The target is a DUF2922 domain-containing protein from Bombilactobacillus.

Target sequence: MRVLQLGFKTQSGKKRSLSLKYIDQNLDAATVLQQMQAIAAAKLFVKNNEEIYFEPVSAKYVETKEVPLF

Starting antibody Fv, numbered sequentially along each chain: VH: EVQLVESGGGLVQPGGSLRLSCAASGYTIESYFLHWVRQAPGKGLEWIGGILPGFSFSIFSPKFKGRFTISADTSKNTAYLQMNSLRAEDTAVYYCARLDGYGTYDYWGQGTLVTVSS VL: DIQMTQSPSSLSASVGDRVTITCRASSSIRRDRFHWYQQKPGKAPKLLIYSASNLESGVPSRFSGSRSGTDFTLTISSLQPEDFATYYCQQLYSGVTFGQGTKVEIK

A model of the two together, with the target as the first chain:
């Protein structure tokens, strides 16, 4: 199962990610960007007096596979 | 024309559960936060939480965490408020409202009354 | 939590009066995260002023809003019969909190 990892720039310009588990595995880029824009526009996600999901910058599905050598 | 219609209110005994629906028309709910706000009779407005349906991403007032959950079914263009362990103080009119890009509630439903009484 | 304290809780006024309602935030909030709503009996709230001072479309110019520090003010310059309602302030800077409301009654 893949995790959808959403990359944002905070209001101060730092990087912040939001990881979503148990989500549709086939969302396209336009749909994901639209949702990220809705999160940024909501302006409800403040930590240390700055918005943390301020500007969408990236999105990716992440899948981890471990192959033991011994 | 954007419309929100709440349903599922009614009389319930203390300790009971109830699921409210917010059916949307005139837009697709996927990419707009939808919030639940309640108002006890003769009292002010109280925020419960919201959901971004396209991600099933929900947020809550700390007061309601653990007792209430918010979900959505984008194929039915409908959001839900599941209320558990209801108490008399949960008696209120329950509204759903759409959050716009300016952080305002631009459309509200007409509300559905929940009465928690023995 | 950011608490929003409205004053007064209620007032009586005559048509033509200037009415002022104040909402105080318990900590600093951005003005674009503060809004005013009007609610008439049996109806859902209606957006009146957004971002502290901008009138929503269709709202008469007798309504105005301002901010000074943590105090936000709603002013009705000349009260009309249709303005008798309950007014709520709202912040969305940290969670969502409404003031307790101000009921404006005729006479």
């Amino acid at each position: 199962m893949r995790v959808l990892q959403l990359g944002f720039k905070t209001q101060s310009g730092k990087k912040r990610s939001l990881s979503l588990k148990y989500i549709d595995q086939n969302l396209d880029a336009a749909t994901v960007l639209q949702q990220m824009q809705a999160i940024a526009a909501a302006k409800l996600f403040v930590k240390n007096n700055e918005e943390i999901y301020f500007e969408p910058v990236s999105a990716k599905y992440v899948e981890t596979k471990e192959v033991p050598l011994f | 024309e954007v419309q929100l219609v709440e349903s599922g209110g009614g009389l319930v005994q203390p300790g009971g559960s109830l699921r409210l629906s917010c059916a949307a028309s005139g837009y697709t709910i996927e990419s707009y936060f939808l919030h639940w706000v309640r108002q006890a009779p003769g009292k002010g407005l109280e925020w419960i939480g919201g959901i971004l349906p396209g991600f099933s991403f929900s947020i809550f007032s700390p007061k309601f965490k653990g007792r209430f959950t918010i979900s959505a079914d984008t194929s039915k263009n409908t959001a839900y408020l599941q209320m558990n362990s209801l108490r008399a103080e949960d008696t209120a009119v329950y509204y759903c409202a759409r959050l716009d890009g300016y952080g305002t509630y631009d459309y509200w439903g007409q509300g559905t009354l929940v009465t928690v009484s023995s | 939590d950011i608490q929003m304290t409205q004053s007064p809780s209620s007032l009586s006024a005559s048509v033509g009066d200037r009415v002022t309602i104040t909402c105080r935030a318990s900590s600093s909030i951005r003005r674009d995260r503060f809004h005013w709503y009007q609610q008439k009996p049996g109806k859902a709230p209606k957006l009146l002023i957004y971002s502290a001072s901008n009138l929503e479309s269709g709202v008469p110019s007798r309504f105005s809003g301002s901010r000074s520090g943590t105090d936000f003010t709603l002013t009705i310059s000349s009260l009309q019969p249709e303005d008798f309602a309950t007014y709520y302030c709202q912040q969305l800077y940290s969670g969502v909190t409404f003031g307790q409301g101000t009921k404006v009654e005729i006479k």

Nothing here rests on measurement: every structure and every effect on binding is a computed prediction.

The first step is heavy-chain Tyr102→Lys, in CDR-H3. Put simply, it is predicted to make the binder stick more tightly than the starting design. That design cannot be placed reliably on the target, and Lys102 makes no lasting contact, so the contacts leave the gain unexplained. This variant becomes the reference, the best design so far, on which the next replacement is made.

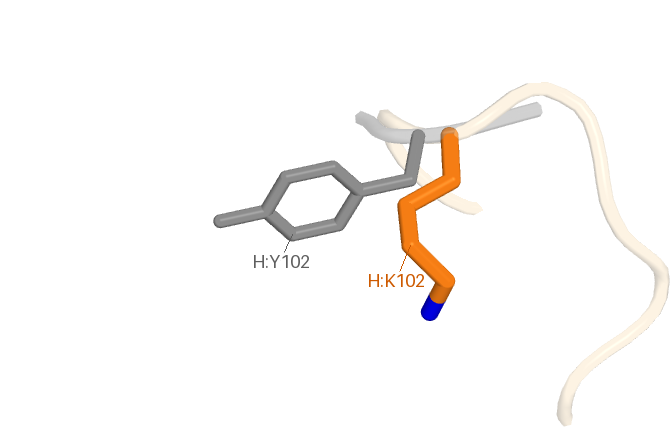
Heavy-chain Tyr102→Lys has no target residue near enough to draw; close-ups show the old side chain in gray, the new in orange and target residues in blue. Dashes in these pictures mark polar contacts in a single prediction; some don't hold up in repeat predictions, and the text doesn't count them.

The modeled complex suggests that heavy-chain Leu52→Glu, in CDR-H2, greatly loosens binding. Leu52 rests against the target's helical residues Gln35, Ala38 and Ile39, whereas the glutamate variant has no dependable binding position. Burying a carboxylate against this largely nonpolar patch is probably costly. Leu52 stays.

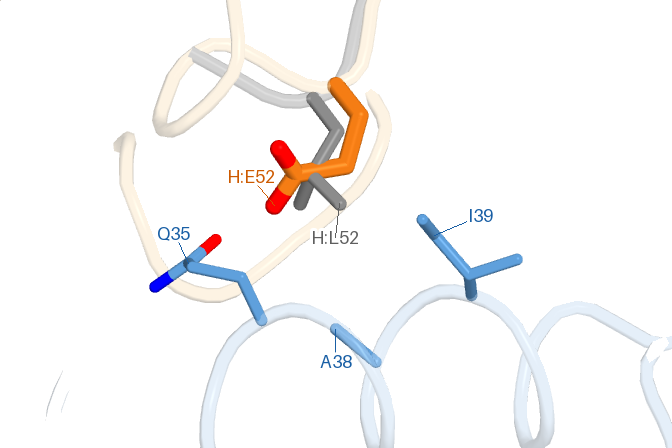
Heavy-chain Leu52→Glu is shown with target Gln35, Ala38 and Ile39.

The heavy-chain Ser31→Asn variant, altered in CDR-H1, is expected to lose affinity. Ser31 lies against target Gln34 and hydrogen-bonds to both Gln34 and Gln35; with asparagine, the binder's placement becomes uncertain. Asparagine can also form hydrogen bonds, but its larger amide may not fit where the short hydroxyl does. The reference keeps serine.

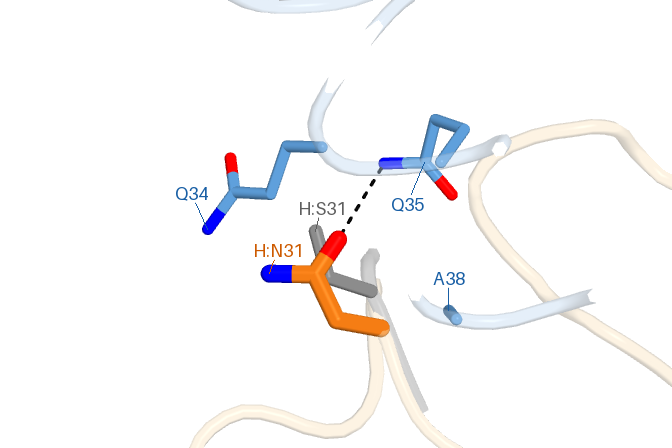
Heavy-chain Ser31→Asn is shown with target Gln34, Gln35 and Ala38.

After light-chain Arg33→His, in CDR-L1, the binder is predicted to hold on more tightly than the reference. Both residues hydrogen-bond to the backbone of target Lys43 and press against Lys43 and Glu51. Histidine gives up arginine's salt bridge to Glu51 but adds contact with Val46. Light-chain Leu92 also reaches Lys43, while heavy-chain Phe57 leaves target Leu18. A compact, mostly neutral ring may suit the neighborhood of a lysine better than another positive charge. His33 is carried forward.

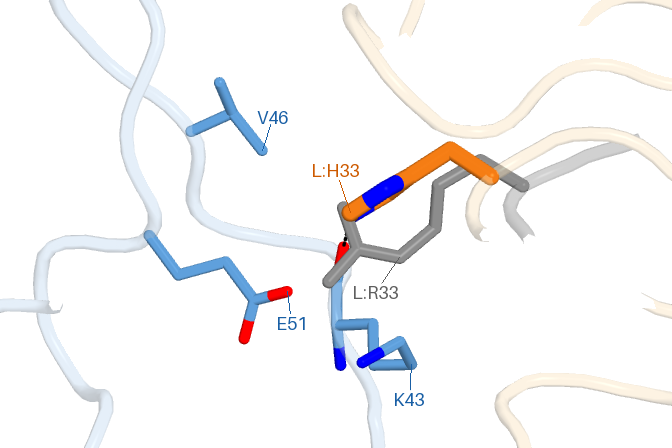
Light-chain Arg33→His is shown with target Lys43, Val46 and Glu51.

The light-chain Ser94→Gly replacement, in CDR-L3, boosts predicted affinity. Serine has no persistent partner, and glycine only grazes target Leu44 and Val46. Neighboring Tyr93 switches its hydrogen bond to the backbone of target Asn49, heavy-chain Phe57 gains target Ile39, and light-chain Leu92 loses Lys43. Shedding an unpaired hydroxyl near nonpolar residues may help the loop settle. Gly94 joins the reference.

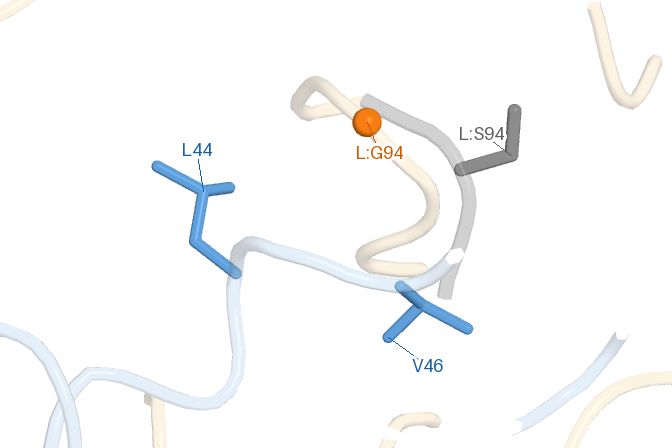
Light-chain Ser94→Gly is shown with target Leu44 and Val46.

For heavy-chain Phe55→Leu, in CDR-H2, the predicted advantage in binding goes to the variant. Phenylalanine reaches target Leu4, Leu6, Leu20, Ile23, Leu27, Val32, Gln35 and Ile39, a mostly hydrophobic pocket between strands and helix. Leucine retains only Leu20 and Gln35, while light-chain Tyr93 gains packing against target Asn49. Touching more is not always better: the ring may crowd a site that leucine occupies comfortably. Leu55 is adopted.

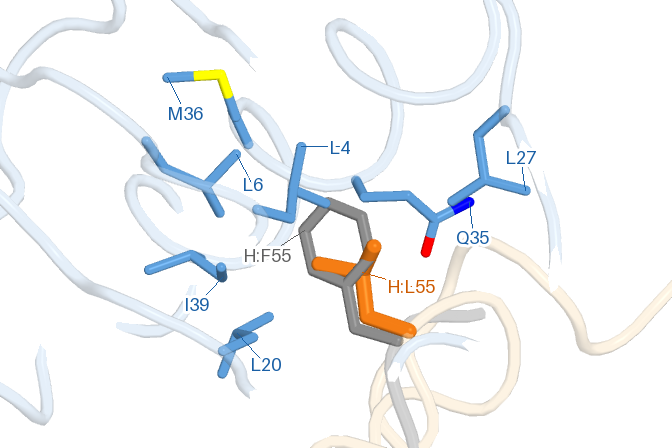
Heavy-chain Phe55→Leu is shown with target Leu4, Leu6, Leu20, Leu27, Gln35, Met36 and Ile39.

Heavy-chain Glu30→Trp, in CDR-H1, leaves the binder sticking about as before in the prediction. Glutamate only brushes target Gln35. Tryptophan leans on target Thr31 and hydrogen-bonds to Gln35 through its own backbone, but heavy-chain Ser31 loses its bond to Gln35. The exchange appears to bring no net benefit, and Glu30 remains.

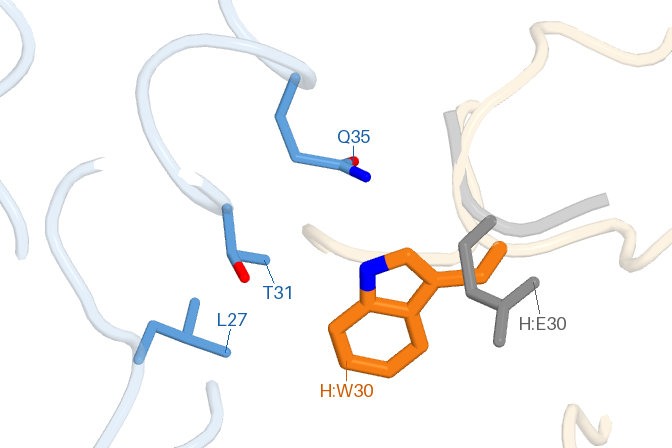
Heavy-chain Glu30→Trp is shown with target Leu27, Thr31 and Gln35.

Modeling suggests that heavy-chain Leu55→Gly loosens binding sharply. Without a side chain, position 55 loses target Leu20 and Gln35. Heavy-chain Leu52 shifts toward Leu20 and away from Gln35 and Ala38, and Ser31 loses its bond to Gln35. New light-chain contacts with target Lys43 and Glu51 do not compensate. The pocket apparently needs some hydrophobic filling, so Leu55 stays.

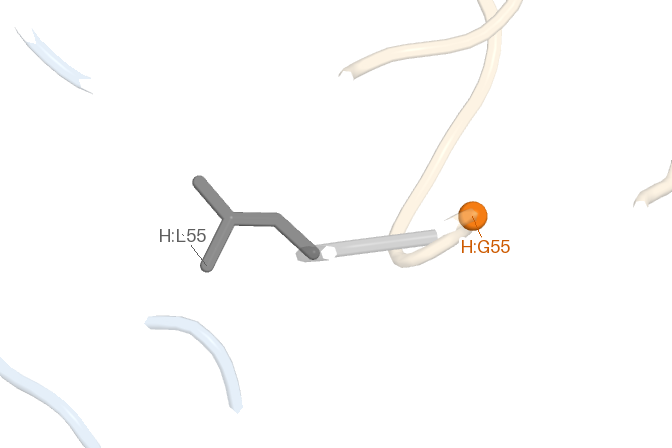
Heavy-chain Leu55→Gly is shown with the old binder laid onto the new pose and no target residue near enough to draw.

The light-chain Asp32→Glu variant, changed in CDR-L1, is expected to keep roughly the reference's affinity. Aspartate forms a salt bridge with target Lys43 but also sits near the like-charged Glu51. The longer glutamate has neither interaction and only skims Lys43. Losing an attraction and a repulsion together may roughly cancel, although other contacts also shift in both chains. Asp32 is retained.

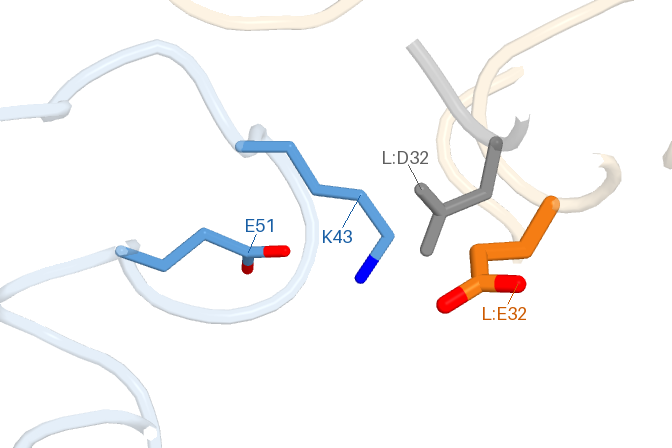
Light-chain Asp32→Glu is shown with target Lys43 and Glu51.

With light-chain Gly94→Tyr, the modeled binder holds on about as tightly as the reference. In the current reference, glycine makes a backbone-to-backbone hydrogen bond with target Leu44. Tyrosine instead lies against Val46, and heavy-chain Ser31 loses its bond to target Gln35. There seems to be room for a large residue here, so glycine's earlier benefit is unlikely to be about size alone. Gly94 stays.

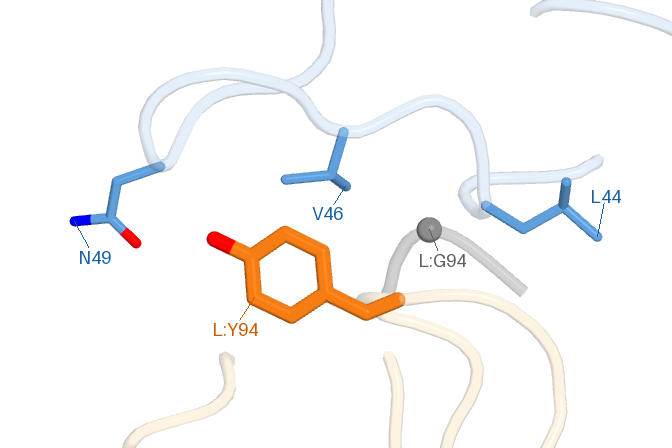
Light-chain Gly94→Tyr is shown with target Leu44, Val46 and Asn49.

The heavy-chain Leu52→Asn replacement severely compromises predicted affinity. Leucine's packing against target Gln35, Ala38 and Ile39 gives way to a complex with no reliable arrangement. Asparagine is neutral and close to leucine in size, so this result and the glutamate one together point to polarity, beyond charge alone, as the likely problem. The reference is unchanged.

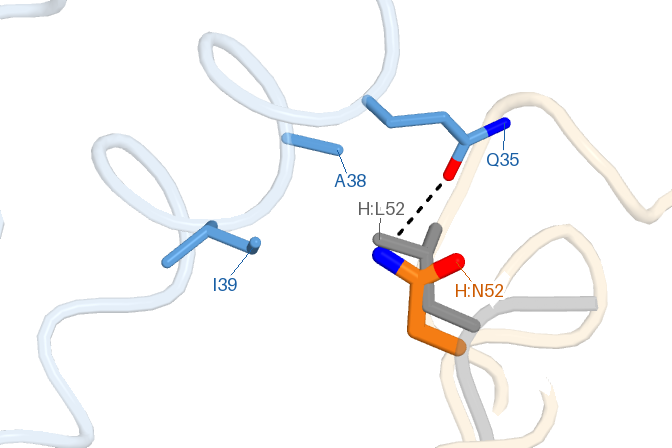
Heavy-chain Leu52→Asn is shown with target Gln35, Ala38 and Ile39.

The next step pairs heavy-chain Leu52→Val with light-chain Gly95→Thr, in CDR-L3, and predicted binding favors the variant. Valine stays nonpolar but packs only against target Gln35, while threonine, like glycine, just grazes Leu44. Elsewhere, heavy-chain Glu30 gains target Thr31, heavy-chain Trp47 gains Leu44, and light-chain Leu92 gains Ala42. Heavy-chain Ser31 loses its bond to Gln35, and light-chain Asp32 loses both its salt bridge and its repulsive neighbor. The interface seems to reseat, but neither replacement can be credited alone. Both are carried forward.

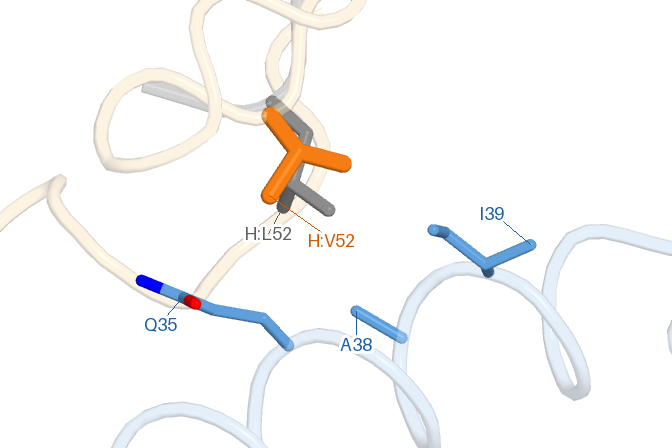
Heavy-chain Leu52→Val is shown with target Gln35, Ala38 and Ile39.

Put simply, heavy-chain Tyr32→Leu, in CDR-H1, is predicted to make the binder stick less tightly. Tyrosine has only glancing contact with target Ala38, and leucine with Gln34 and Ala38. Heavy-chain Phe33 gains Ala38 while Phe57 loses target Leu20. These small shifts do not clearly explain the loss, though the aromatic ring may help support its loop. Tyr32 stays.

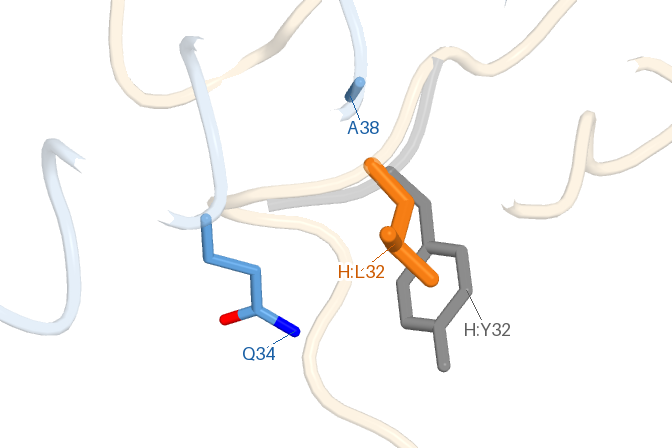
Heavy-chain Tyr32→Leu is shown with target Gln34 and Ala38.

The modeled complex indicates that heavy-chain Gly54→Asn, in CDR-H2, makes binding much looser. Glycine sits lightly against target Gln25, Leu27 and Gln35. Asparagine also brushes Ile23 and Thr31 but gains no firm hold. Heavy-chain Val52 picks up target Ile39, while heavy-chain Glu30 loses Thr31 and light-chain Leu92 loses Ala42. A side chain here may obstruct close approach or strain the loop. The reference keeps Gly54.

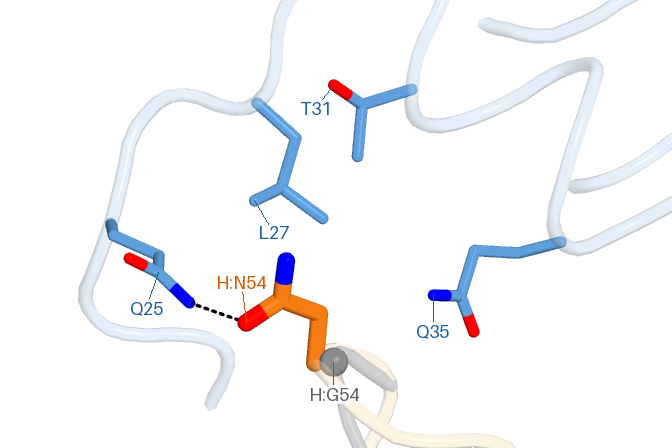
Heavy-chain Gly54→Asn is shown with target Gln25, Leu27, Thr31 and Gln35.

The light-chain Ile29→Leu variant, altered in CDR-L1, should by prediction have about the same affinity as the reference. Neither isomer makes sustained contact with the target. Light-chain Tyr93 gains hydrogen bonds to target Asn49 and the Glu50 backbone, while Leu92 loses Lys43. This conservative swap away from the interface seems to matter little, and Ile29 remains.

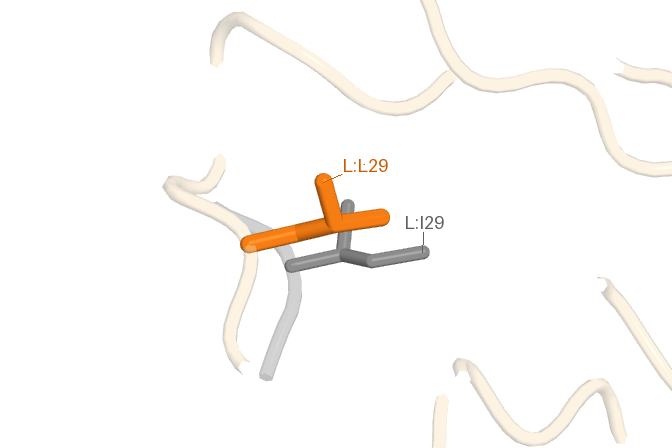
Light-chain Ile29→Leu is shown with no target residue near enough to draw.

After light-chain Leu92→Thr, in CDR-L3, the predicted grip roughly matches the reference's. Leucine nestles against target Ala42, Lys43 and Leu44, whereas threonine hydrogen-bonds to the Lys43 backbone. Heavy-chain Gly103 gains a backbone bond with target Ala41, and light-chain Asp32 regains both charged neighbors, but contacts made by light-chain Tyr93 and Gly94 and heavy-chain Glu30 are lost. Polar bonding apparently can substitute for packing here. Leu92 stays.

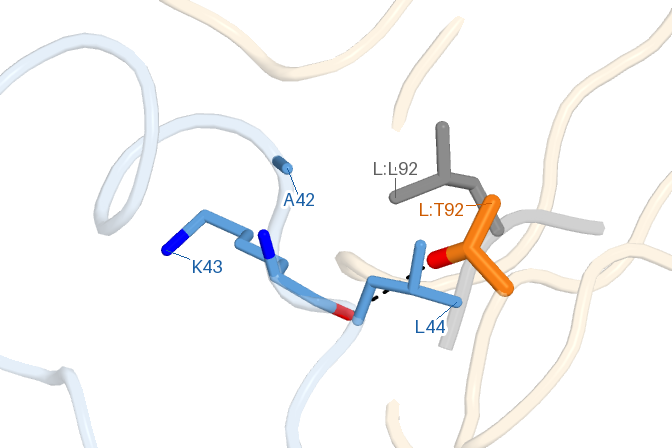
Light-chain Leu92→Thr is shown with target Ala42, Lys43 and Leu44.

The heavy-chain Gly101→Leu replacement, in CDR-H3, leaves computed affinity essentially intact. Glycine only skims target Ala41, while leucine reaches Gln37 with no changes elsewhere. Laying a hydrophobic side chain against a polar, probably exposed residue seems to earn little. Gly101 is retained.

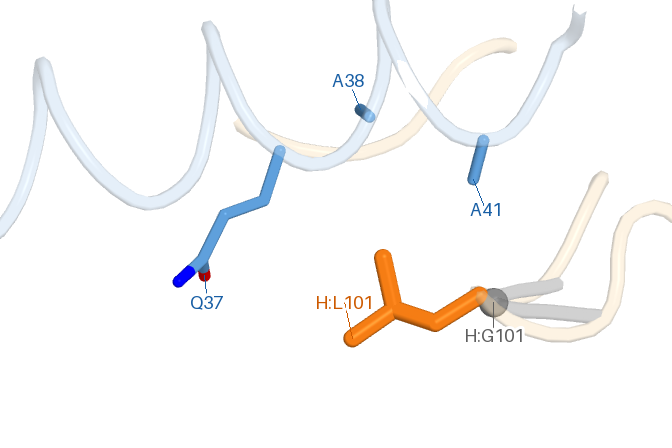
Heavy-chain Gly101→Leu is shown with target Gln37, Ala38 and Ala41.

For heavy-chain Leu55→Trp, predicted binding favors the reference by a wide margin. Tryptophan keeps target Leu20 and Gln35, adds Leu6 and Ile39, and hydrogen-bonds to Gln35. Heavy-chain Ser31 and Val52 also gain contacts, but Glu30 loses target Thr31 and Ile59 loses target Phe45. As with phenylalanine, a bulky ring may overfill the pocket and displace the rest of the binder. Leu55 stays.

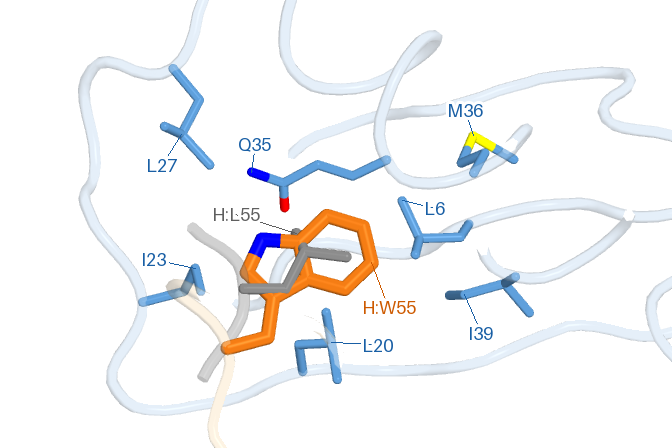
Heavy-chain Leu55→Trp is shown with target Leu6, Leu20, Ile23, Leu27, Gln35, Met36 and Ile39.

The best design carries heavy-chain Leu52→Val, Phe55→Leu and Tyr102→Lys with light-chain Arg33→His, Ser94→Gly and Gly95→Thr. It is predicted to bind far better than the starting design, with a confidently modeled interface.

Its sequence is: VH: EVQLVESGGGLVQPGGSLRLSCAASGYTIESYFLHWVRQAPGKGLEWIGGIVPGLSFSIFSPKFKGRFTISADTSKNTAYLQMNSLRAEDTAVYYCARLDGKGTYDYWGQGTLVTVSS VL: DIQMTQSPSSLSASVGDRVTITCRASSSIRRDHFHWYQQKPGKAPKLLIYSASNLESGVPSRFSGSRSGTDFTLTISSLQPEDFATYYCQQLYGTVTFGQGTKVEIK

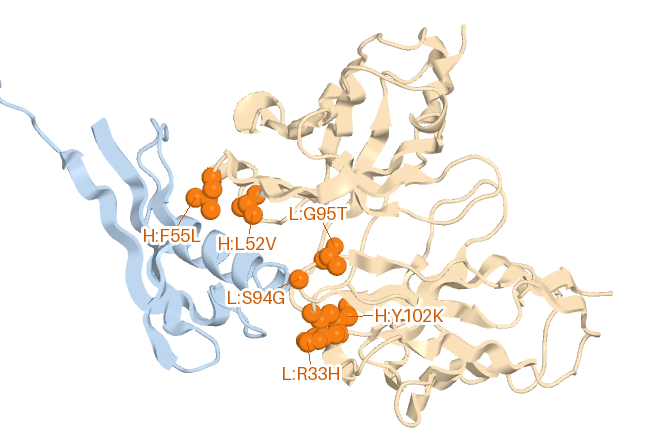
The whole final complex shows the target in pale blue, the binder in pale orange and the side chains that differ from the start as orange spheres.

The predictions favor a binder that covers the target's helix and neighboring strand and loop with well-fitted nonpolar side chains. Heavy-chain Phe33, Trp47, Phe57, Ile59 and Leu99 together cover target Leu18, Leu20, Ile39, Ala42, Leu44 and Phe45, though none of them is varied here. Around target Gln35, the preferences are an aliphatic residue at heavy-chain 52, glycine at 54 and the medium-sized leucine at 55. Serine at heavy-chain 31, beside target Gln34, and tyrosine at 32 also fare better than the alternatives tried.

Along the target loop from Lys43 to Glu51, the predictions prefer histidine to arginine at light-chain 33 and glycine to serine at 94, with Leu92 and Tyr93 supplying packing. Light-chain 92 also accepts threonine, and 94 accepts tyrosine. Heavy-chain Lys102 is favored without an evident contact.

The predictions argue against polar or charged residues at heavy-chain 52, asparagine at 31 or 54, and either an empty pocket or a bulky ring at 55. Extra contacts and salt bridges do not by themselves improve predicted binding; fit appears to matter more.